# Nanobody variants against odorant binding protein 25 from Cylas formicarius

Target sequence: MKILLAVAYLMASVYAETLTPEELSKFKKIREQCMQETAVDPALVKKMQQHQFDEKLKDFLFCTYTRLGYQNEAGEIQGENVKALIARKFNKELADQAEMLCFKMKNTPQDTALAVSKCLCEHAPKDANFDDLF

Starting nanobody (numbered sequentially, not by an antibody scheme): QVQLQESGGGLVQAGGSLRLSCAASGSVENIEVMGWYRQAPGKQRELVAAIARDGDAGYANSVKGRFTISRDNAANTVYLQMNSLKPEDTAVYYCNVGQRLASGRLRFYWGQGTQVTVSS

Here is the predicted structure of the unmutated complex.
Amino acid sequence: MKILLAVAYLMASVYAETLTPEELSKFKKIREQCMQETAVDPALVKKMQQHQFDEKLKDFLFCTYTRLGYQNEAGEIQGENVKALIARKFNKELADQAEMLCFKMKNTPQDTALAVSKCLCEHAPKDANFDDLF
Amino acid sequence: QVQLQESGGGLVQAGGSLRLSCAASGSVENIEVMGWYRQAPGKQRELVAAIARDGDAGYANSVKGRFTISRDNAANTVYLQMNSLKPEDTAVYYCNVGQRLASGRLRFYWGQGTQVTVSS
């Protein structure tokens, strides 16, 4: 009985855990800084969390992606960092598929950031929480 | 609930071609993504190609320009056309599909694999 409860608790913890409080604080700070620096309309950022991606989001997304280590300044996707996070949050199969389908360079780093974000949301589980990825 | 049947593997000389097929049966609604992995002896299994329901496809760098993935959504079947085969392509090839459940989650299923052997 106690061993089964401990296993169930650990399994639930693993499936629920995505970011530590420290990681979440860092993400929220970067997000706020990038909203101010790019002057993006906060309403567009909120709609993005509802899977509605406006073209005006691309500068904001690139700002956050570079500071989070998802893109470098040349706009190259840091696929191992992004894939590792997806695998931790969901599973390896989804991370593999996301990399294969979504990690594609576009004409500009900003267009790349927007396209990757749209693609990840499109292929994600519908009940997935993306607040800690964008 | 989803069963996968691969076919089309075999022995081929370098420079040759093979076409792999994988048909999904059972509870096959909402198959969102289909793909091919391969595993060579002593190596880790790797994703070779993937294709979404809308036909958007991606490839591993080692096979770009030589392999083409396609799918027939009505038949729930995915194909891998392998051209200009090299001995390095020798592996067991596994079909993999991701089904979207009512909850919105993706569940992944694996085939048993089909051997591809490319002789020099």
């Amino acid at each position: 009985m106690k061993i089964l409860l401990a296993v169930a608790y650990l399994m639930a913890s693993v499936y629920a855990e995505t970011l530590t409080p420290e990681e979440l604080s860092k993400f929220k700070k970067i997000r706020e800084q990038c909203m101010q620096e790019t002057a993006v309309d906060p309403a567009l950022v909120k709609k993005m969390q509802q899977h509605q991606f406006d073209e005006k989001l691309k500068d904001f997304l690139f700002c956050t992606y570079t500071r989070l280590g998802y893109q470098n300044e040349a706009g190259e996707i840091q696929g191992e960092n992004v894939k590792a996070l997806i695998a931790r949050k969901f599973n390896k199969e989804l991370a593999d598929q996301a990399e294969m389908l979504c990690f594609k360079m576009k004409n500009t780093p900003q267009d790349t950031a927007l396209a990757v974000s749209k693609c990840l949301c499109e292929h994600a589980p519908k009940d997935a929480n993306f607040d800690d990825l964008f | 609930q989803v069963q996968l049947q691969e076919s089309g593997g075999g022995l081929v000389q370098a420079g040759g071609s093979l076409r792999l097929s994988c048909a999904a049966s059972g509870s096959v609604e909402n198959i969102e993504v289909m793909g091919w992995y391969r595993q060579a002896p002593g190596k880790q299994r790797e994703l070779v190609a993937a294709i979404a329901r809308d036909g958007d496809a991606g490839y591993a760098n080692s096979v770009k320009g030589r392999f083409t993935i396609s799918r027939d959504n009505a038949a729930n079947t995915v194909y891998l056309q392998m051209n200009s085969l090299k001995p390095e392509d020798t592996a067991v090839y596994y079909c993999n599909v991701g089904q979207r459940l009512a909850s919105g989650r993706l569940r992944f299923y694996w085939g048993q694999g089909t051997q591809v052997t490319v002789s020099s």

All structures here were computed rather than measured, as was every verdict on whether a mutation strengthened, weakened or maintained binding.

## G104E

G104E, in CDR3 of the nanobody, left predicted affinity about the same. The glycine had formed a backbone-to-backbone hydrogen bond with target K126, whereas the glutamate packed against that lysine. Elsewhere, binder A50 picked up target Q97, and binder F108 shifted from Q97 to N91. These exchanges may have roughly cancelled, and the starting design remained the template, the best design so far.

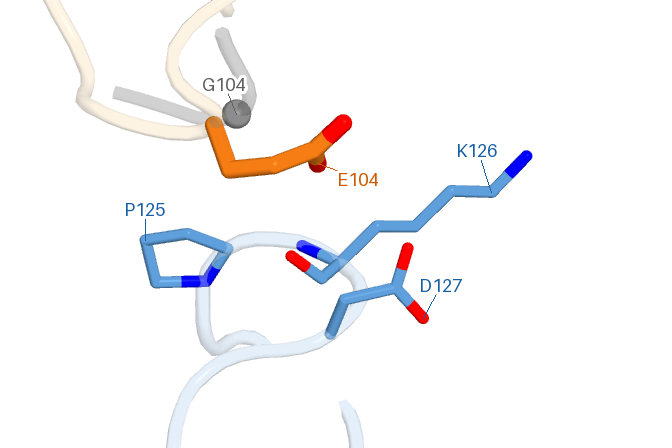
G104E near target P125, K126 and D127, with the old binder overlaid on the new pose, the old residue in gray, the new one in orange and target residues in blue. Throughout, dashed lines are the polar contacts of just the one model drawn; some don't hold up in repeat predictions, and the text doesn't count them.

## E32N

With E32N in CDR1, predicted binding was stronger. The glutamate had made no consistent contact, and the asparagine only grazed target H123. Neighbouring binder V33 gained packing against target L101, while binder F108 lost Q97. Replacing an acid with a shorter, neutral amide may have suited a surface that carries the target's E122. This variant became the template.

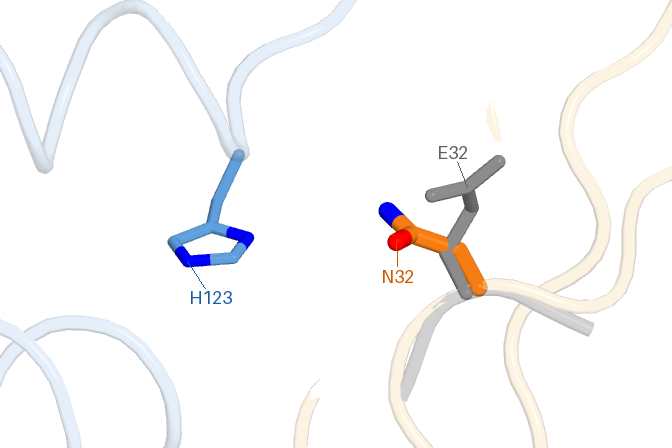
E32N beside target H123.

## G104P

G104P gave higher predicted affinity. The glycine's backbone hydrogen bond to target K126 disappeared, and the proline made no lasting contact of its own. The gains came in CDR1: binder N30 hydrogen-bonded to K126, N32 hydrogen-bonded to target H123, and V33 packed against that histidine. Proline restricts the backbone, so the effect may have been indirect, through the way the loops sat on the target. G104P joined E32N in the template.

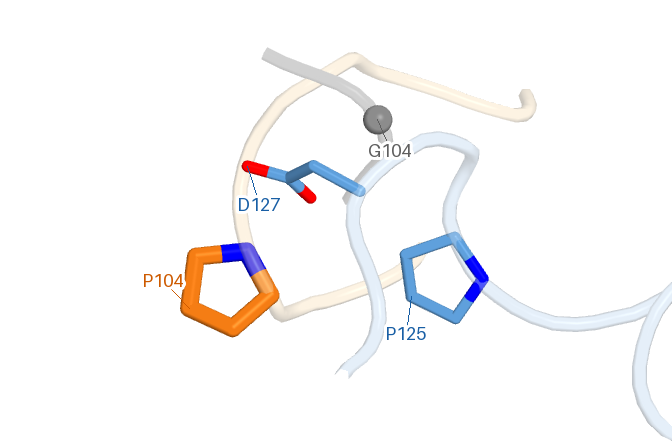
G104P near target P125 and D127, with the old binder overlaid on the new pose.

## R105Q

Predicted binding was essentially unchanged by R105Q in CDR3. Arginine and glutamine each just brushed target P125, suggesting that the positive charge contributed little. The template kept R105.

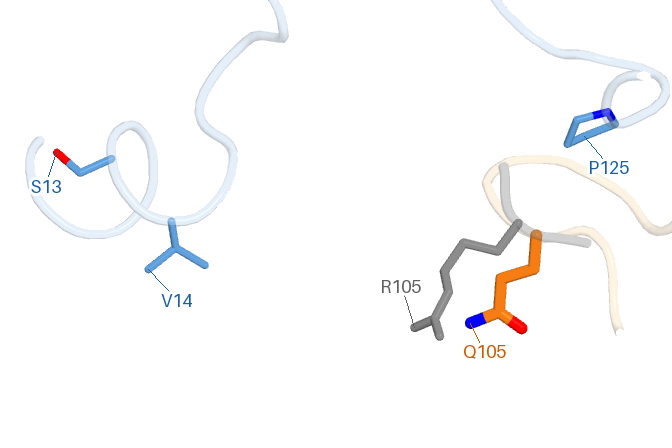
R105Q with target S13, V14 and P125.

## A52L

The CDR2 mutation A52L lowered predicted affinity. Alanine had made only slight contact with target H123, while leucine packed against both H123 and L101 of the target. However, binder V33 lost its packing on L101, and hydrogen bonds from binder N30 to target K126 and from binder R100 to the target C121 backbone were lost. The larger side chain probably gained its contacts at its neighbours' expense. Alanine was retained.

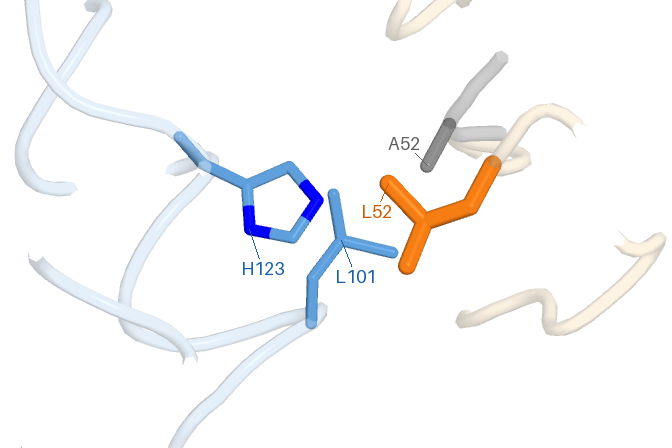
A52L beside target L101 and H123.

## G98V

Predicted binding was stronger after G98V in CDR3. Glycine had lacked any regular contact, and valine lightly touched target Q97. Binder N32 gained a hydrogen bond to the target E122 backbone, although binder V33 lost packing on Q97 and binder R100 lost packing on A124. A compact, branched residue may have steadied the base of the loop without crowding the interface. The template now carried E32N, G98V and G104P.

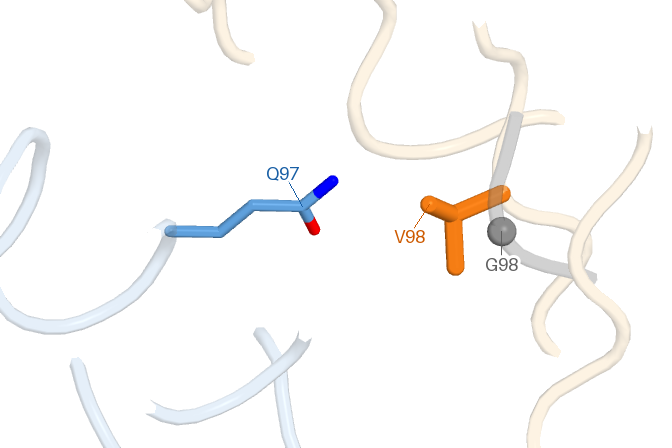
G98V beside target Q97.

## R105K

R105K made no appreciable difference to predicted affinity. Lysine preserved the charge and, like arginine, only skimmed target P125, so there was apparently little to gain or lose. The template stayed as it was.

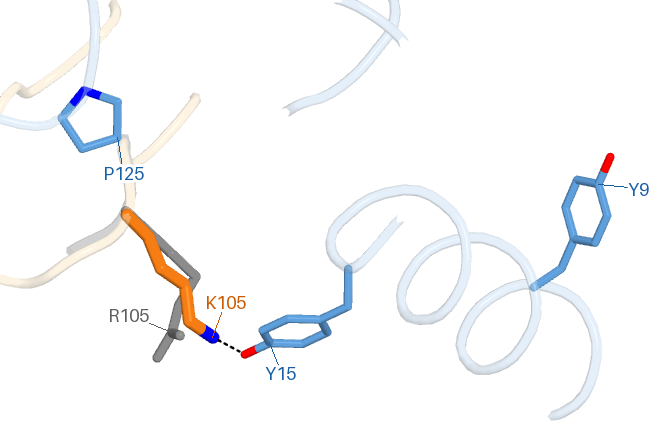
R105K with target Y9, Y15 and P125.

## V98W

V98W weakened predicted binding. Where valine had only grazed target Q97, tryptophan hydrogen-bonded to it and packed against target L94, H123 and P125. Meanwhile, binder N32 lost its hydrogen bond to H123, and binder R100 lost both its packing on target E122 and its bond to that residue's backbone. Binder D54 also came close to E122, bringing like charges together. The bulky indole seems to have disturbed a polar network worth more than its own contacts, and valine stayed.

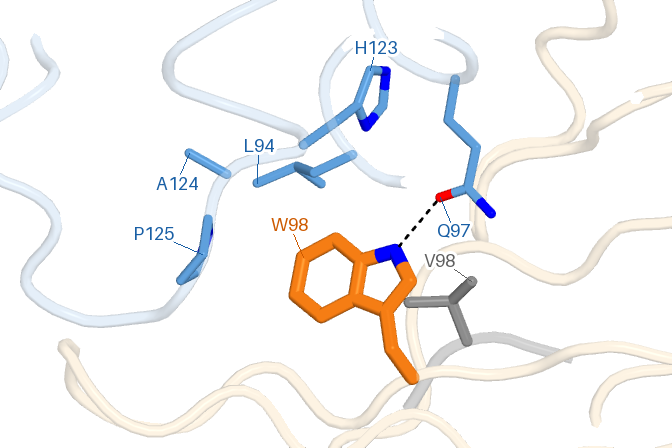
V98W among target L94, Q97, H123, A124 and P125.

## L106Q

Predicted affinity held about level with L106Q in CDR3. Leucine had packed against target L94 and P125. Glutamine gave up L94, packed against A124 and P125, and hydrogen-bonded to the backbone of target H123 and A124. The binder's L101 also gained a backbone-to-backbone bond with target K126. These polar interactions plausibly compensated for the lost hydrophobic contact. The template kept leucine.

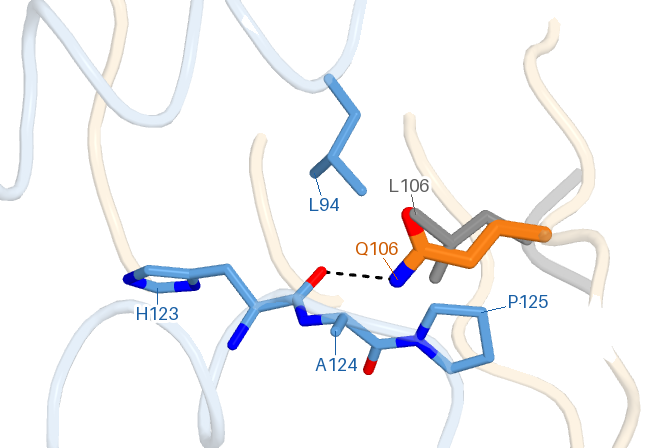
L106Q among target L94, H123, A124 and P125.

## L106Y

With L106Y, predicted affinity was lower. Tyrosine retained leucine's contacts with target L94 and P125 and extended to V14 and F90, while binder R105 packed against target Y15. But binder N32 lost its bond to the target E122 backbone, and binder R100 lost its bond to the C121 backbone and its packing on E122. Binder D54 again approached the like-charged E122. As with V98W, accommodating a large ring appeared to cost interactions around E122. The mutation was not carried forward.

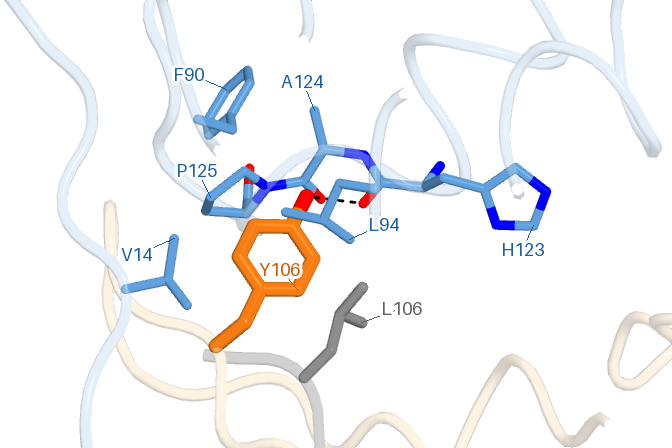
L106Y among target V14, F90, L94, H123, A124 and P125.

## G58I

Predicted binding was far weaker for G58I in CDR2. The glycine had lain in light contact with M100 and L101 on a target helix. With isoleucine, the complex could not be modelled with confidence, so no new contacts could be assigned. There may have been no room for a branched side chain against the helix, or the binder may have needed glycine's backbone freedom. The template retained G58.

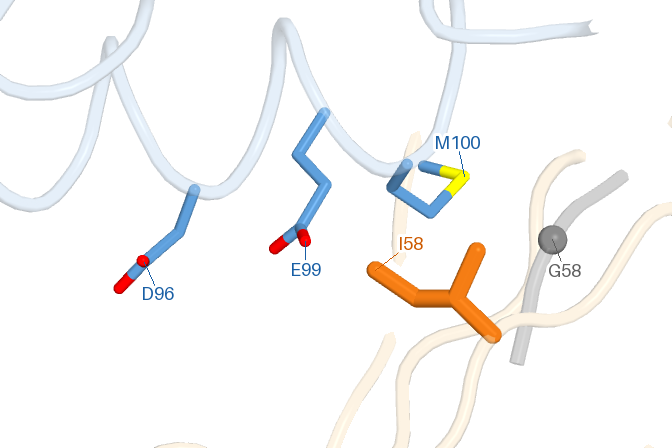
G58I with target D96, E99 and M100.

## L106V

L106V resulted in weaker predicted binding. Valine still packed against target P125 but lost leucine's contact with L94. Unlike glutamine, it had no polar group to offer in exchange, which may account for the decline. Leucine remained in the template.

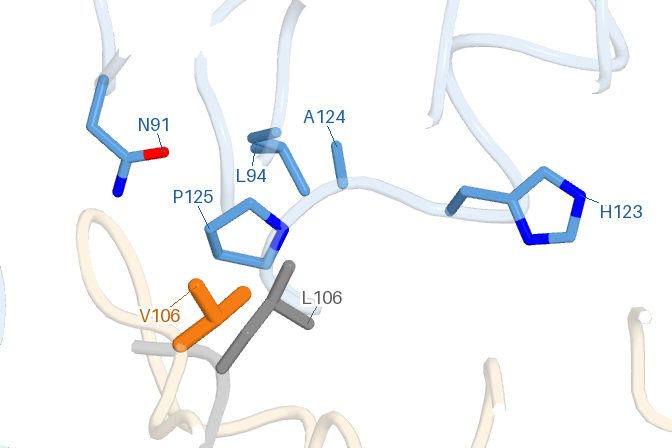
L106V with target N91, L94, H123, A124 and P125.

## P104E

P104E left predicted affinity much as it was. In this template the proline lightly touched target P125 and D127, and glutamate did the same. Glutamate had thus matched glycine in the starting design and proline here, although proline had outperformed glycine. The contacts did not explain this pattern, but the comparisons were made in different backgrounds, and proline's rigidity was apparently no necessity in this one. The template kept P104.

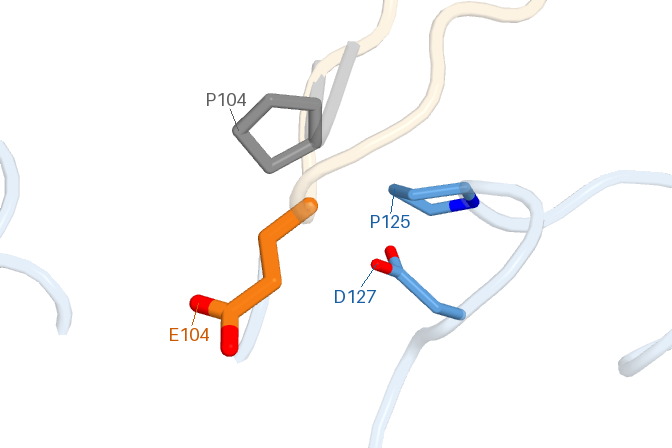
P104E near target P125 and D127.

## R105M

Predicted binding was similar after R105M. The hydrophobic methionine, like arginine, made only glancing contact with target P125. Together with glutamine and lysine, it suggested a peripheral position that was indifferent to charge. Arginine stayed.

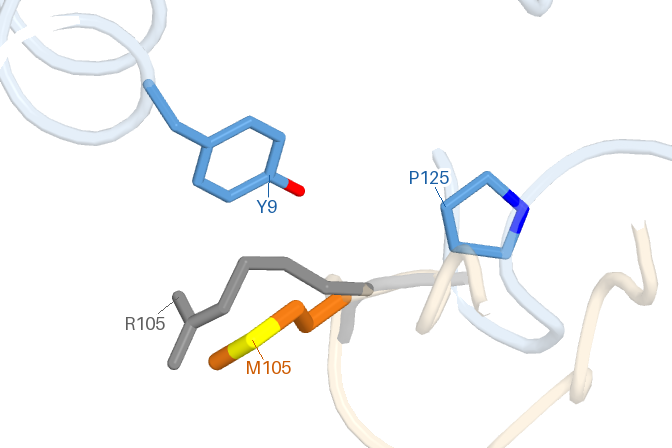
R105M with target Y9 and P125.

## L106I

Predicted affinity was lower with L106I. Isoleucine packed against target L94 and P125 just as leucine had, though binder R100 lost its packing on target E122. The contacts at position 106 did not explain the drop. Branching next to the backbone, shared with valine, may have fitted this loop poorly. The template was unchanged.

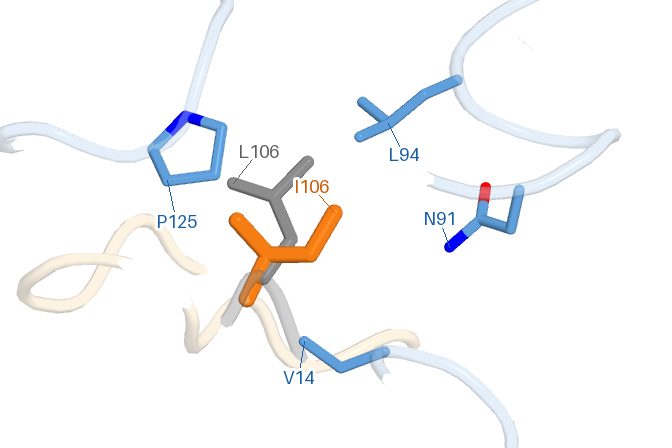
L106I with target V14, N91, L94 and P125, with the old binder overlaid on the new pose.

## The best design and what the predictions favor

The best design combined E32N, G98V and G104P. Its predicted binding was far stronger than that of the starting nanobody, and its interface was modelled with confidence.

Its sequence: QVQLQESGGGLVQAGGSLRLSCAASGSVENINVMGWYRQAPGKQRELVAAIARDGDAGYANSVKGRFTISRDNAANTVYLQMNSLKPEDTAVYYCNVVQRLASPRLRFYWGQGTQVTVSS

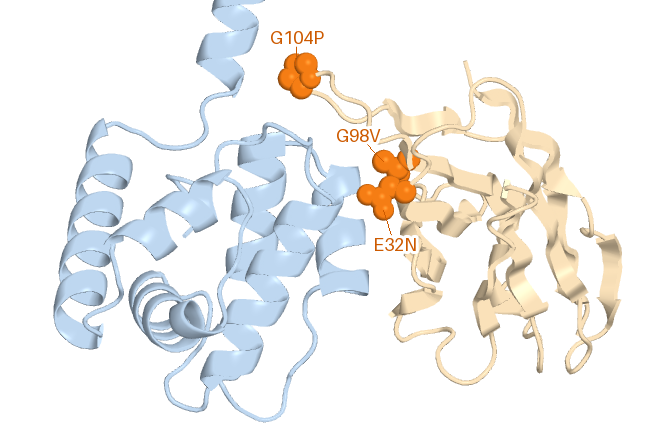
The whole final complex, with the target in pale blue, the binder in pale orange and side chains that differ from the start as orange spheres.

Along the target's helical stretch from E93 to L101, the predictions favored a mix of packing and hydrogen bonds. Binder V33 and A50 packed against L101, L47 against D96, Q97 and M100, and F108 against E93. Binder Y37 and N96 hydrogen-bonded to Q97. Just beyond, target K104 formed a salt bridge with binder D56 and a hydrogen bond with the A57 backbone. None of these binder positions was mutated, so their roles rest on the modelled structure alone.

Target residues C121 to K126 called for polar partners. A neutral amide at binder position 32 bonded to H123 and the E122 backbone, while binder R100 bonded to the backbone of C121, E122 and A124. Several variants with weaker predicted binding lost part of this network.

Elsewhere on the binder, the predictions favored small residues at 52 and 58, and valine over glycine or tryptophan at 98. Position 106 accepted either leucine, packing against target L94 and P125, or glutamine, bonding to the nearby target backbone. Proline or glutamate served at 104 in the improved background, and 105 tolerated every replacement tried. The changes to avoid were isoleucine at 58 above all, valine or isoleucine at 106, and bulky side chains at 52, 98 or 106 that added contacts of their own while the surrounding hydrogen bonds were lost.